# Shaping a helical minibinder against a bacterial thioredoxin domain

How can a small protein cover a surface where oily side chains lie among amides and charges? Hydrophobic groups gain from being hidden from water, while polar groups pay for burial unless they find a partner. This site on a bacterial thioredoxin domain-containing protein presents both kinds, spread over helices and loops.

Target sequence: MAVLSVAASKNDHVQGSLDAPVVLVEYADYQCPHCGEVFSLVQRLQQRFGDALCVVFRNFPLVQSHPQALPAAIVAEHAAAHGQFWPAHDALFRSQQQLGEVVYRELMRELGLSADAMMAAMETPAYMQRIQNDIEGGVRSGVKGTPTFFVNGEIFTPQSSFEELYERINAVVTHAV

The binder has 63 residues in three helices and meets the target mainly through the first two.

Starting sequence: MSIREQLIAILALYTELLKSGDLDPETEKKIKEKFNELIKTEDKDEMNEIYEEIMEILEEAQQ

Predicted structure:
């Protein structure tokens, strides 16, 4: 059974409290179709479980398969440097089918950030330390592809569907009370 | 070769070698140190030199 090798911490992109009964860590790729499909599932889980669920996102760009995976990750990390990770994260998944410079520039404008500064960052090694650290931690934790979820540090392997996360999280939440 | 193209090439090969378990710990440490040096370097000639060093290590480990 694969377990998370890098514990969730305040240095992660966190939505919710790390003290929540459930901490859900996702390793994902903004251009992965399955990651796009589970994006709405994660939002539904957050609505259902509220303060009982903490979500953490980590980068795992499949760069050989997805030409926009790394650019999108850089856009998200650039937004994070300006305190706007989650709005950018959500917008990148909502625009998954059109990822590219047009989408990235419009996103920067919507966030009140310089599109030219973001595009310049793509031509530097900015944010790559974090992205590489996420990839390495994912591989050491047993991540083979995307999306991969860990529930309280234990890898989640669906039998049929990622919808099974609902029951897995609910079981923990009901025991933690 | 742009820095983004260099980073993609490194990430692609390094990730595959990590997944396969083909990197011994000393080689992983060396690559990680060189990658961190690359991402902090602003001089294009130094970036290219570090990139070539990383790729040589990765390509040798692949064999």
């Amino acid at each position: 059974m694969a377990v998370l090798s890098v514990a969730a911490s305040k240095n992660d992109h966190v939505q919710g409290s790390l003290d929540a009964p459930v901490v859900l860590v996702e390793y994902a790729d903004y251009q992965c179709p399955h990651c796009g499909e589970v994006f709405s599932l994660v939002q539904r889980l957050q609505q259902r479980f509220g303060d009982a669920l903490c979500v953490v996102f980590r980068n795992f760009p499949l760069v050989q398969s997805h030409p926009q995976a790394l650019p999108a990750a850089i856009v998200a990390e650039h937004a994070a440097a300006h305190g706007q990770f989650w709005p950018a994260h959500d917008a990148l998944f909502r625009s998954q089918q059109q990822l590219g410079e047009v989408v990235y520039r419009e996103l920067m404008r919507e966030l009140g950030l310089s599109a030219d500064a973001m595009m310049a960052a793509m031509e530097t090694p900015a944010y790559m330390q974090r992205i590489q650290n996420d990839i390495e931690g994912g591989v050491r934790s047993g991540v083979k592809g995307t999306p991969t979820f860990f529930v309280n540090g234990e890898i989640f392997t669906p039998q049929s569907s990622f919808e099974e996360l609902y029951e897995r999280i609910n079981a923990v939440v009901t025991h933690a009370v | 070769m742009s820095i983004r193209e260099q980073l993609i090439a490194i990430l692609a090969l390094y990730t595959e070698l990590l997944k396969s378990g083909d990197l011994d710990p000393e080689t992983e440490k060396k690559i990680k140190e060189k990658f961190n040096e690359l991402i902090k370097t602003e001089d294009k000639d130094e970036m290219n030199e570090i990139y070539e060093e990383i790729m040589e290590i990765l390509e040798e480990a692949q064999q």

All structures and outcomes here come from computational assessment of the interface, and none from experiment. Each trial mutates the current lead, the best design up to that point, and is compared with it.

## Trial 1: p.Leu7Met + p.Phe35Trp

What follows from a methionine in helix 1 and a larger ring in helix 2? Computed binding is about the same, and the starting design remains the current lead. Binder Met7 meets target Pro125 and Met128 as leucine does, and binder Trp35 keeps phenylalanine's contacts with target Met128 and Gln132. Both replacements preserve hydrophobic character without finding new partners.

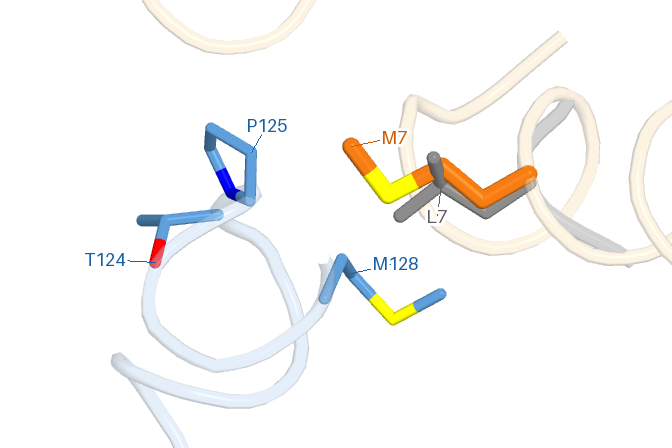
The p.Leu7Met site, with the old side chain in gray, the new one in orange, and target Thr124, Pro125 and Met128 in blue. The close-ups each come from a single predicted structure, whose polar contacts are dashed; a bond that most other predictions lack is treated as absent in the text.

## Trial 2: p.Ile39Leu

Does it matter where this helix 2 side chain branches? The variant scores level with the current lead and is not kept. Either isomer rests against target Pro125 and Gln129, apparently offering a similar nonpolar surface.

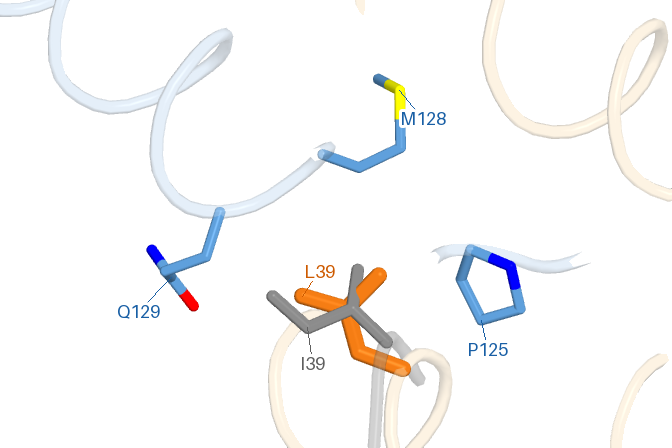
The p.Ile39Leu site beside target Pro125, Met128 and Gln129.

## Trial 3: p.Ile39Val

What if the same side chain is a carbon shorter? The modelled interaction holds steady, and isoleucine stays. Valine still reaches target Pro125 but no longer Gln129, which suggests that this position's contact with the glutamine is dispensable.

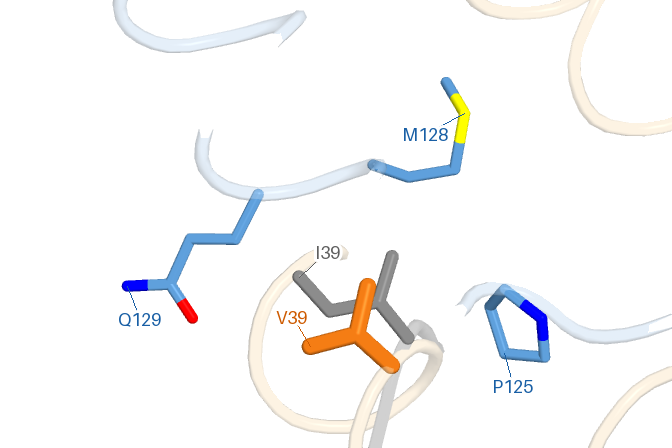
The p.Ile39Val site beside target Pro125, Met128 and Gln129.

## Trial 4: p.Leu18Lys + p.Leu38Tyr

How does the design fare when two leucines become lysine and tyrosine? Computed binding goes down, and the pair is dropped. In helix 1, binder Lys18 keeps target Val139 but loses Glu136, despite their opposite charges. In helix 2, binder Tyr38 settles against target Pro125, which leucine only grazes. Other contacts disappear, including the salt bridge from binder Arg4 to target Glu123. A charge beside valine may be costly, but neither mutation is tested alone.

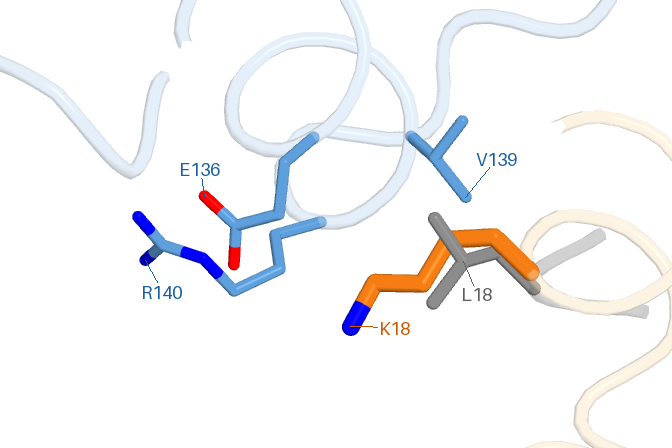
The p.Leu18Lys site with target Glu136, Val139 and Arg140.

## Trial 5: p.Ile8Phe + p.Lys19Ile

What happens when helix 1 takes on an aromatic ring and gives up a charge? The modelled interaction gets far stronger, and this design becomes the current lead. Where binder Ile8 touches target Val63 and Leu70, Phe8 lies across target Leu70, Pro71 and Ile74. Binder Ile19 retains target Phe60 and Lys144, giving up lysine's contact with target Val139 and its hydrogen bond to the Lys144 backbone.

The ring plausibly covers the hydrophobic patch more fully, while isoleucine removes a positive charge from beside a target lysine. Because the mutations arrive together, the credit belongs to the pair.

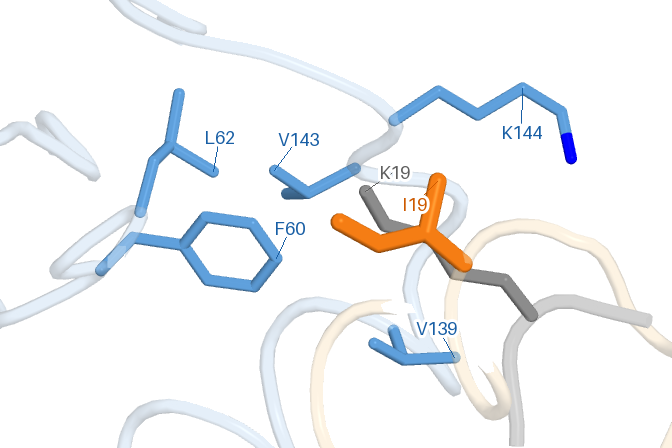
The p.Lys19Ile site among target Phe60, Leu62, Val139, Val143 and Lys144.

## Trial 6: p.Ile3Lys + p.Ile39Leu

Does a lysine early in helix 1, combined with leucine at position 39, change anything? Computed binding hardly moves, so neither is adopted. Binder Lys3 leaves target Pro125 and only brushes Glu123. Binder Leu39 keeps target Pro125 and Gln129 but loses Met128, which isoleucine reaches in the current lead. These losses seem minor, or may be offset by a new contact between binder Phe8 and target Met128.

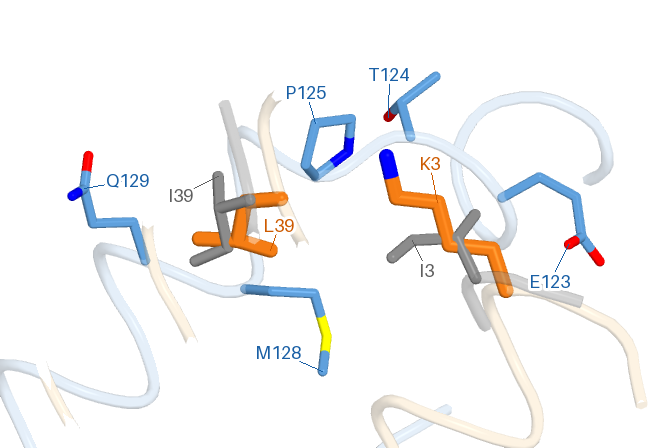
The p.Ile3Lys + p.Ile39Leu sites with target Glu123, Thr124, Pro125, Met128 and Gln129.

## Trial 7: p.Ala12Gly + p.Glu16Trp

What comes of placing the smallest and largest residues a turn apart in helix 1? The variant scores below the current lead and is set aside. Binder Ala12 nestles against target Val63 and Gln64, whereas glycine offers a backbone hydrogen bond to Gln64. Binder Trp16, for all its bulk, makes less contact with that glutamine than glutamate does. Looser packing against this target loop could explain the decline, with either mutation contributing.

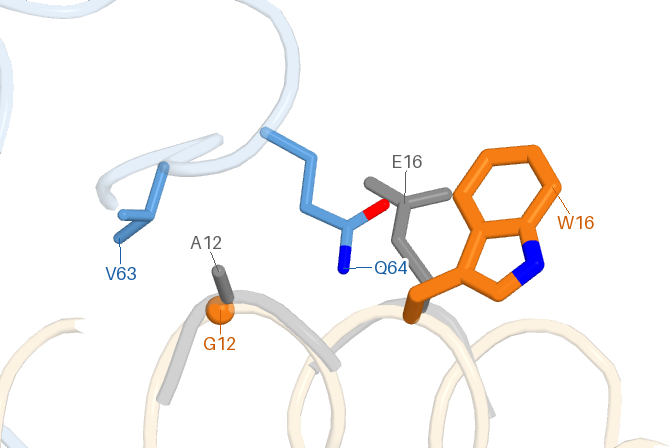
The p.Ala12Gly + p.Glu16Trp sites next to target Val63 and Gln64.

## Trial 8: p.Asn36Lys + p.Ile39Leu

And if leucine at position 39 comes with a nearby lysine in helix 2? The modelled interaction gets weaker, and the current lead stands. Binder Asn36 hydrogen-bonds to target Gln129, which lysine scarcely meets, and binder Leu39 again loses target Met128. Since the leucine makes little difference in earlier trials, the broken hydrogen bond is the likelier cause.

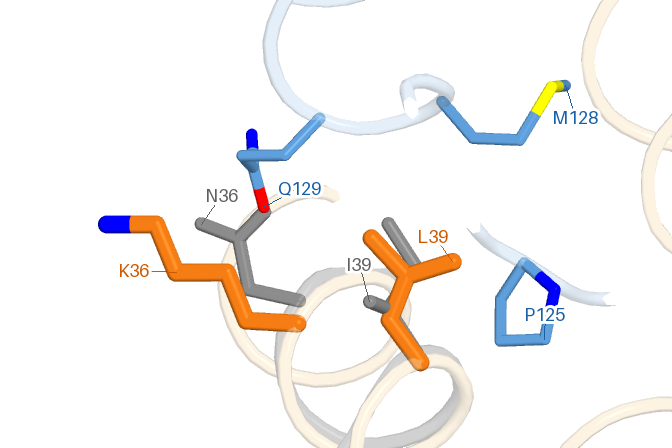
The p.Asn36Lys + p.Ile39Leu sites with target Pro125, Met128 and Gln129.

## Trial 9: p.Phe35Asn

What does exchanging a helix 2 ring for a small amide do? Computed binding goes down sharply, so phenylalanine stays. The ring lies against target Met128 and Gln132, and asparagine replaces that packing with a hydrogen bond to Gln132. Binder Phe8 also loses target Ile74. The new bond appears to be poor compensation for a broad nonpolar face, perhaps because water already satisfies these amides.

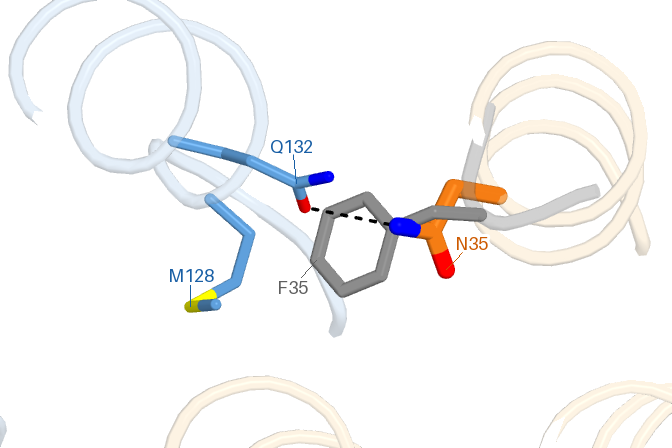
The p.Phe35Asn site with target Met128 and Gln132.

## Trial 10: p.Leu11His

How does histidine compare with leucine in the middle of helix 1? It scores far below the current lead and is discarded. Binder Leu11 sits among target Leu70, Met128, Gln132 and Ile135. Histidine keeps Leu70 and Met128, adds target Val63 and hydrogen-bonds to Gln132, but loses Ile135. Burying a polar ring in such oily surroundings probably costs more than the hydrogen bond returns.

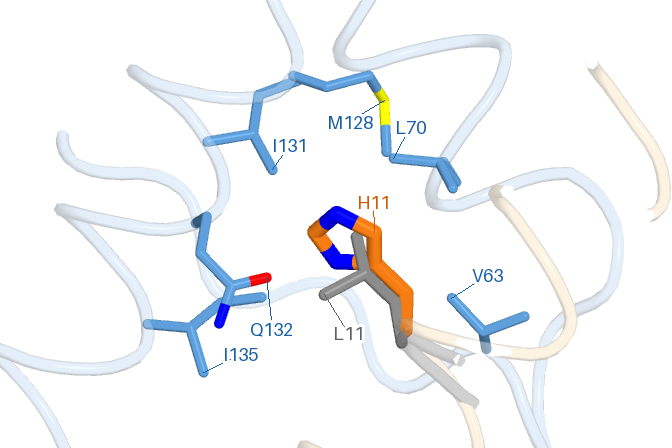
The p.Leu11His site among target Val63, Leu70, Met128, Ile131, Gln132 and Ile135.

## Trial 11: p.Tyr14Trp

Does the choice of aromatic residue matter at this helix 1 position? Computed binding goes up, and the variant becomes the current lead. Tyrosine touches target Gln132 and Glu136 and hydrogen-bonds to the latter, while tryptophan keeps only Gln132. The contacts alone do not explain the gain, though the larger ring might cover the glutamine better.

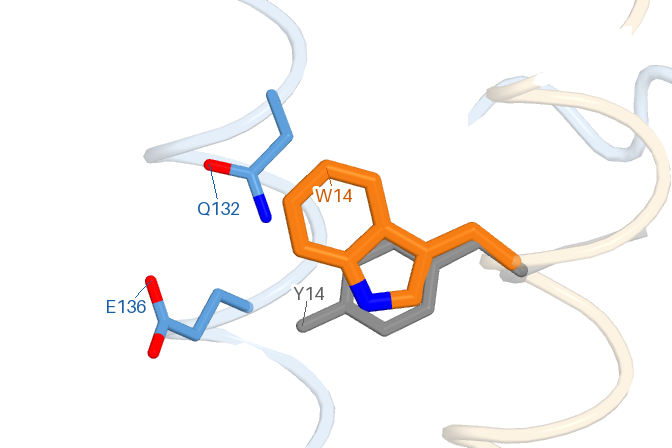
The p.Tyr14Trp site with target Gln132 and Glu136.

## Trial 12: p.Lys40His

What about histidine in place of a helix 2 lysine? The modelled interaction is essentially unchanged, and lysine is retained. Neither residue makes lasting contact with the target, which fits the indifferent result.

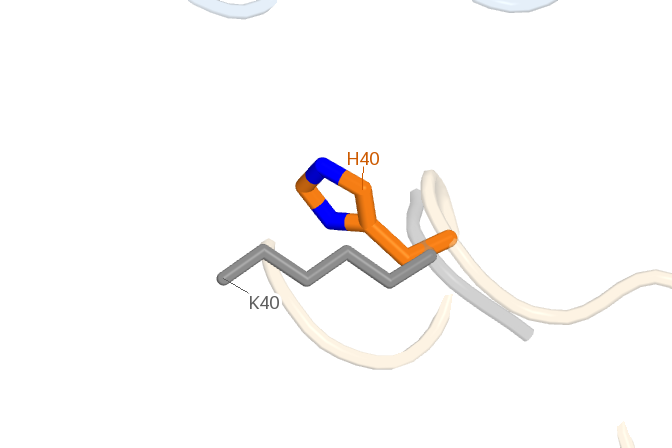
The p.Lys40His site, with no target residue near enough to be drawn.

## Trial 13: p.Ala12Gly

What does glycine at position 12 do by itself? The design scores on a par with the current lead, which keeps its alanine. Without the methyl group, contact with target Val63 and Gln64 becomes marginal at no evident cost. This points toward binder Trp16, or the combination, as the trouble in trial 7, although the current lead has since changed.

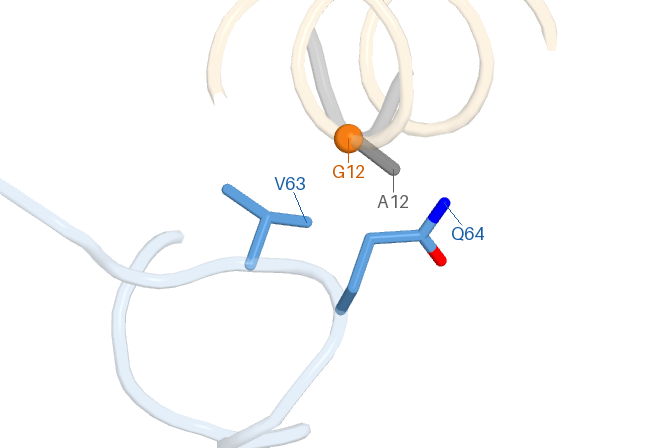
The p.Ala12Gly site next to target Val63 and Gln64.

## Trial 14: p.Ile39Gln

How does position 39 respond to an amide? The modelled interaction gets much weaker, and the mutation is rejected. Glutamine keeps target Pro125 and loses Gln129. Valine loses that same contact harmlessly in trial 3, so polarity is the more plausible cause: the proline ring offers an amide no hydrogen-bonding partner.

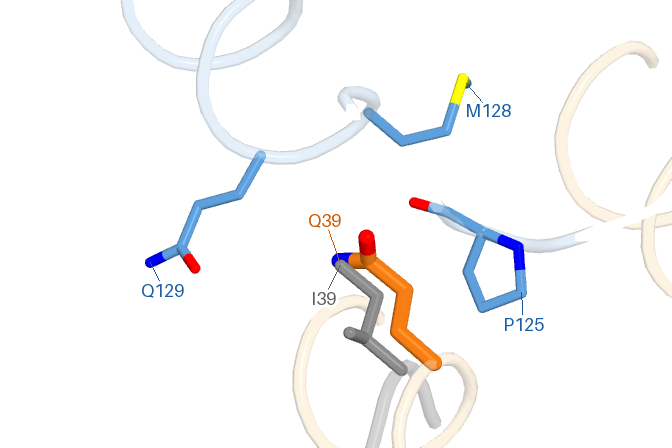
The p.Ile39Gln site beside target Pro125, Met128 and Gln129.

## Trial 15: p.Ile39Leu

Does leucine behave differently now that the binder carries Trp14? Computed binding stays about where it is, and the current lead is unchanged. Both isomers touch target Pro125 and Gln129, supporting the idea that hydrophobic character matters more here than exact shape.

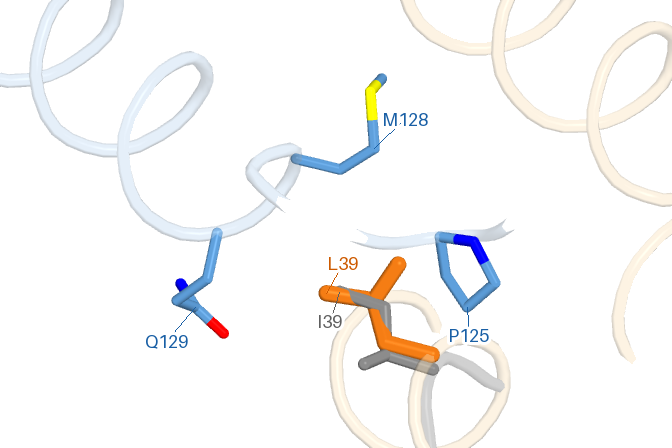
The p.Ile39Leu site with target Pro125, Met128 and Gln129.

## Trial 16: p.Trp14Tyr + p.Ile39Leu

What if that leucine accompanies a return to tyrosine at position 14? The pair scores below the current lead and is not carried forward. Binder Tyr14 regains its hydrogen bond to target Glu136, while binder Leu39 loses target Pro125 and binder Lys32 loses its hydrogen bond to target Asn133. Leucine alone is neutral on this background, so removing tryptophan is the probable cause, in agreement with trial 11.

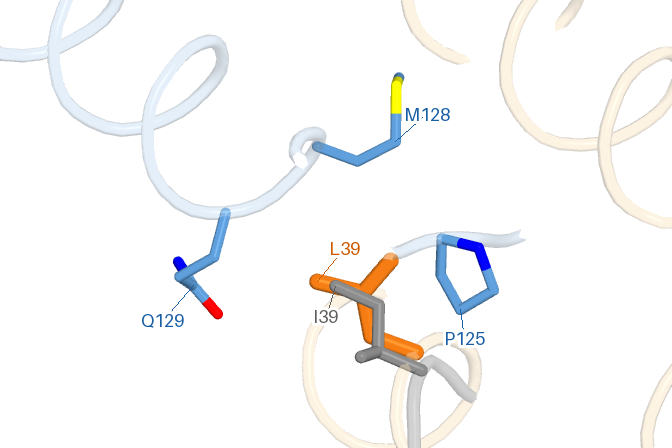
The p.Ile39Leu site near target Pro125, Met128 and Gln129.

## The design with p.Ile8Phe + p.Tyr14Trp + p.Lys19Ile

The best design overall carries the mutations of trials 5 and 11. Its computed binding is far above that of the starting design, and its interface is confidently predicted.

Final sequence: MSIREQLFAILALWTELLISGDLDPETEKKIKEKFNELIKTEDKDEMNEIYEEIMEILEEAQQ

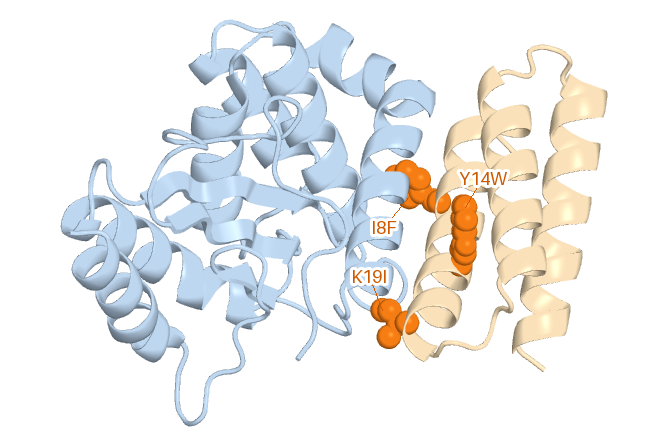
The whole final complex, with the target in pale blue, the binder in pale orange, and the side chains from p.Ile8Phe + p.Tyr14Trp + p.Lys19Ile as orange spheres.

## What does this target want from a binder?

The predictions favor a largely hydrophobic face on helix 1. At its center, binder Leu11 supplies an aliphatic side chain to target Leu70 and Met128. Binder Phe8, over target Leu70, Pro71 and Ile74, and binder Ile19, against target Phe60 and Lys144, are favored as a pair. At binder position 14, tryptophan is preferred to tyrosine beside target Gln132.

On helix 2, they favor an aromatic ring at position 35, also against target Gln132, and an aliphatic residue at position 39 by target Pro125, where isoleucine, leucine and valine fare alike. Binder Asn36, hydrogen-bonded to target Gln129, seems worth keeping, as do binder Glu16 and Leu18, although that evidence comes from paired mutations. Binder positions 3, 7, 12 and 40 appear to tolerate the replacements tried.

Above all, the predictions argue against polar replacements for the hydrophobic side chains at binder positions 11, 35 and 39, even when the exchange brings a new hydrogen bond.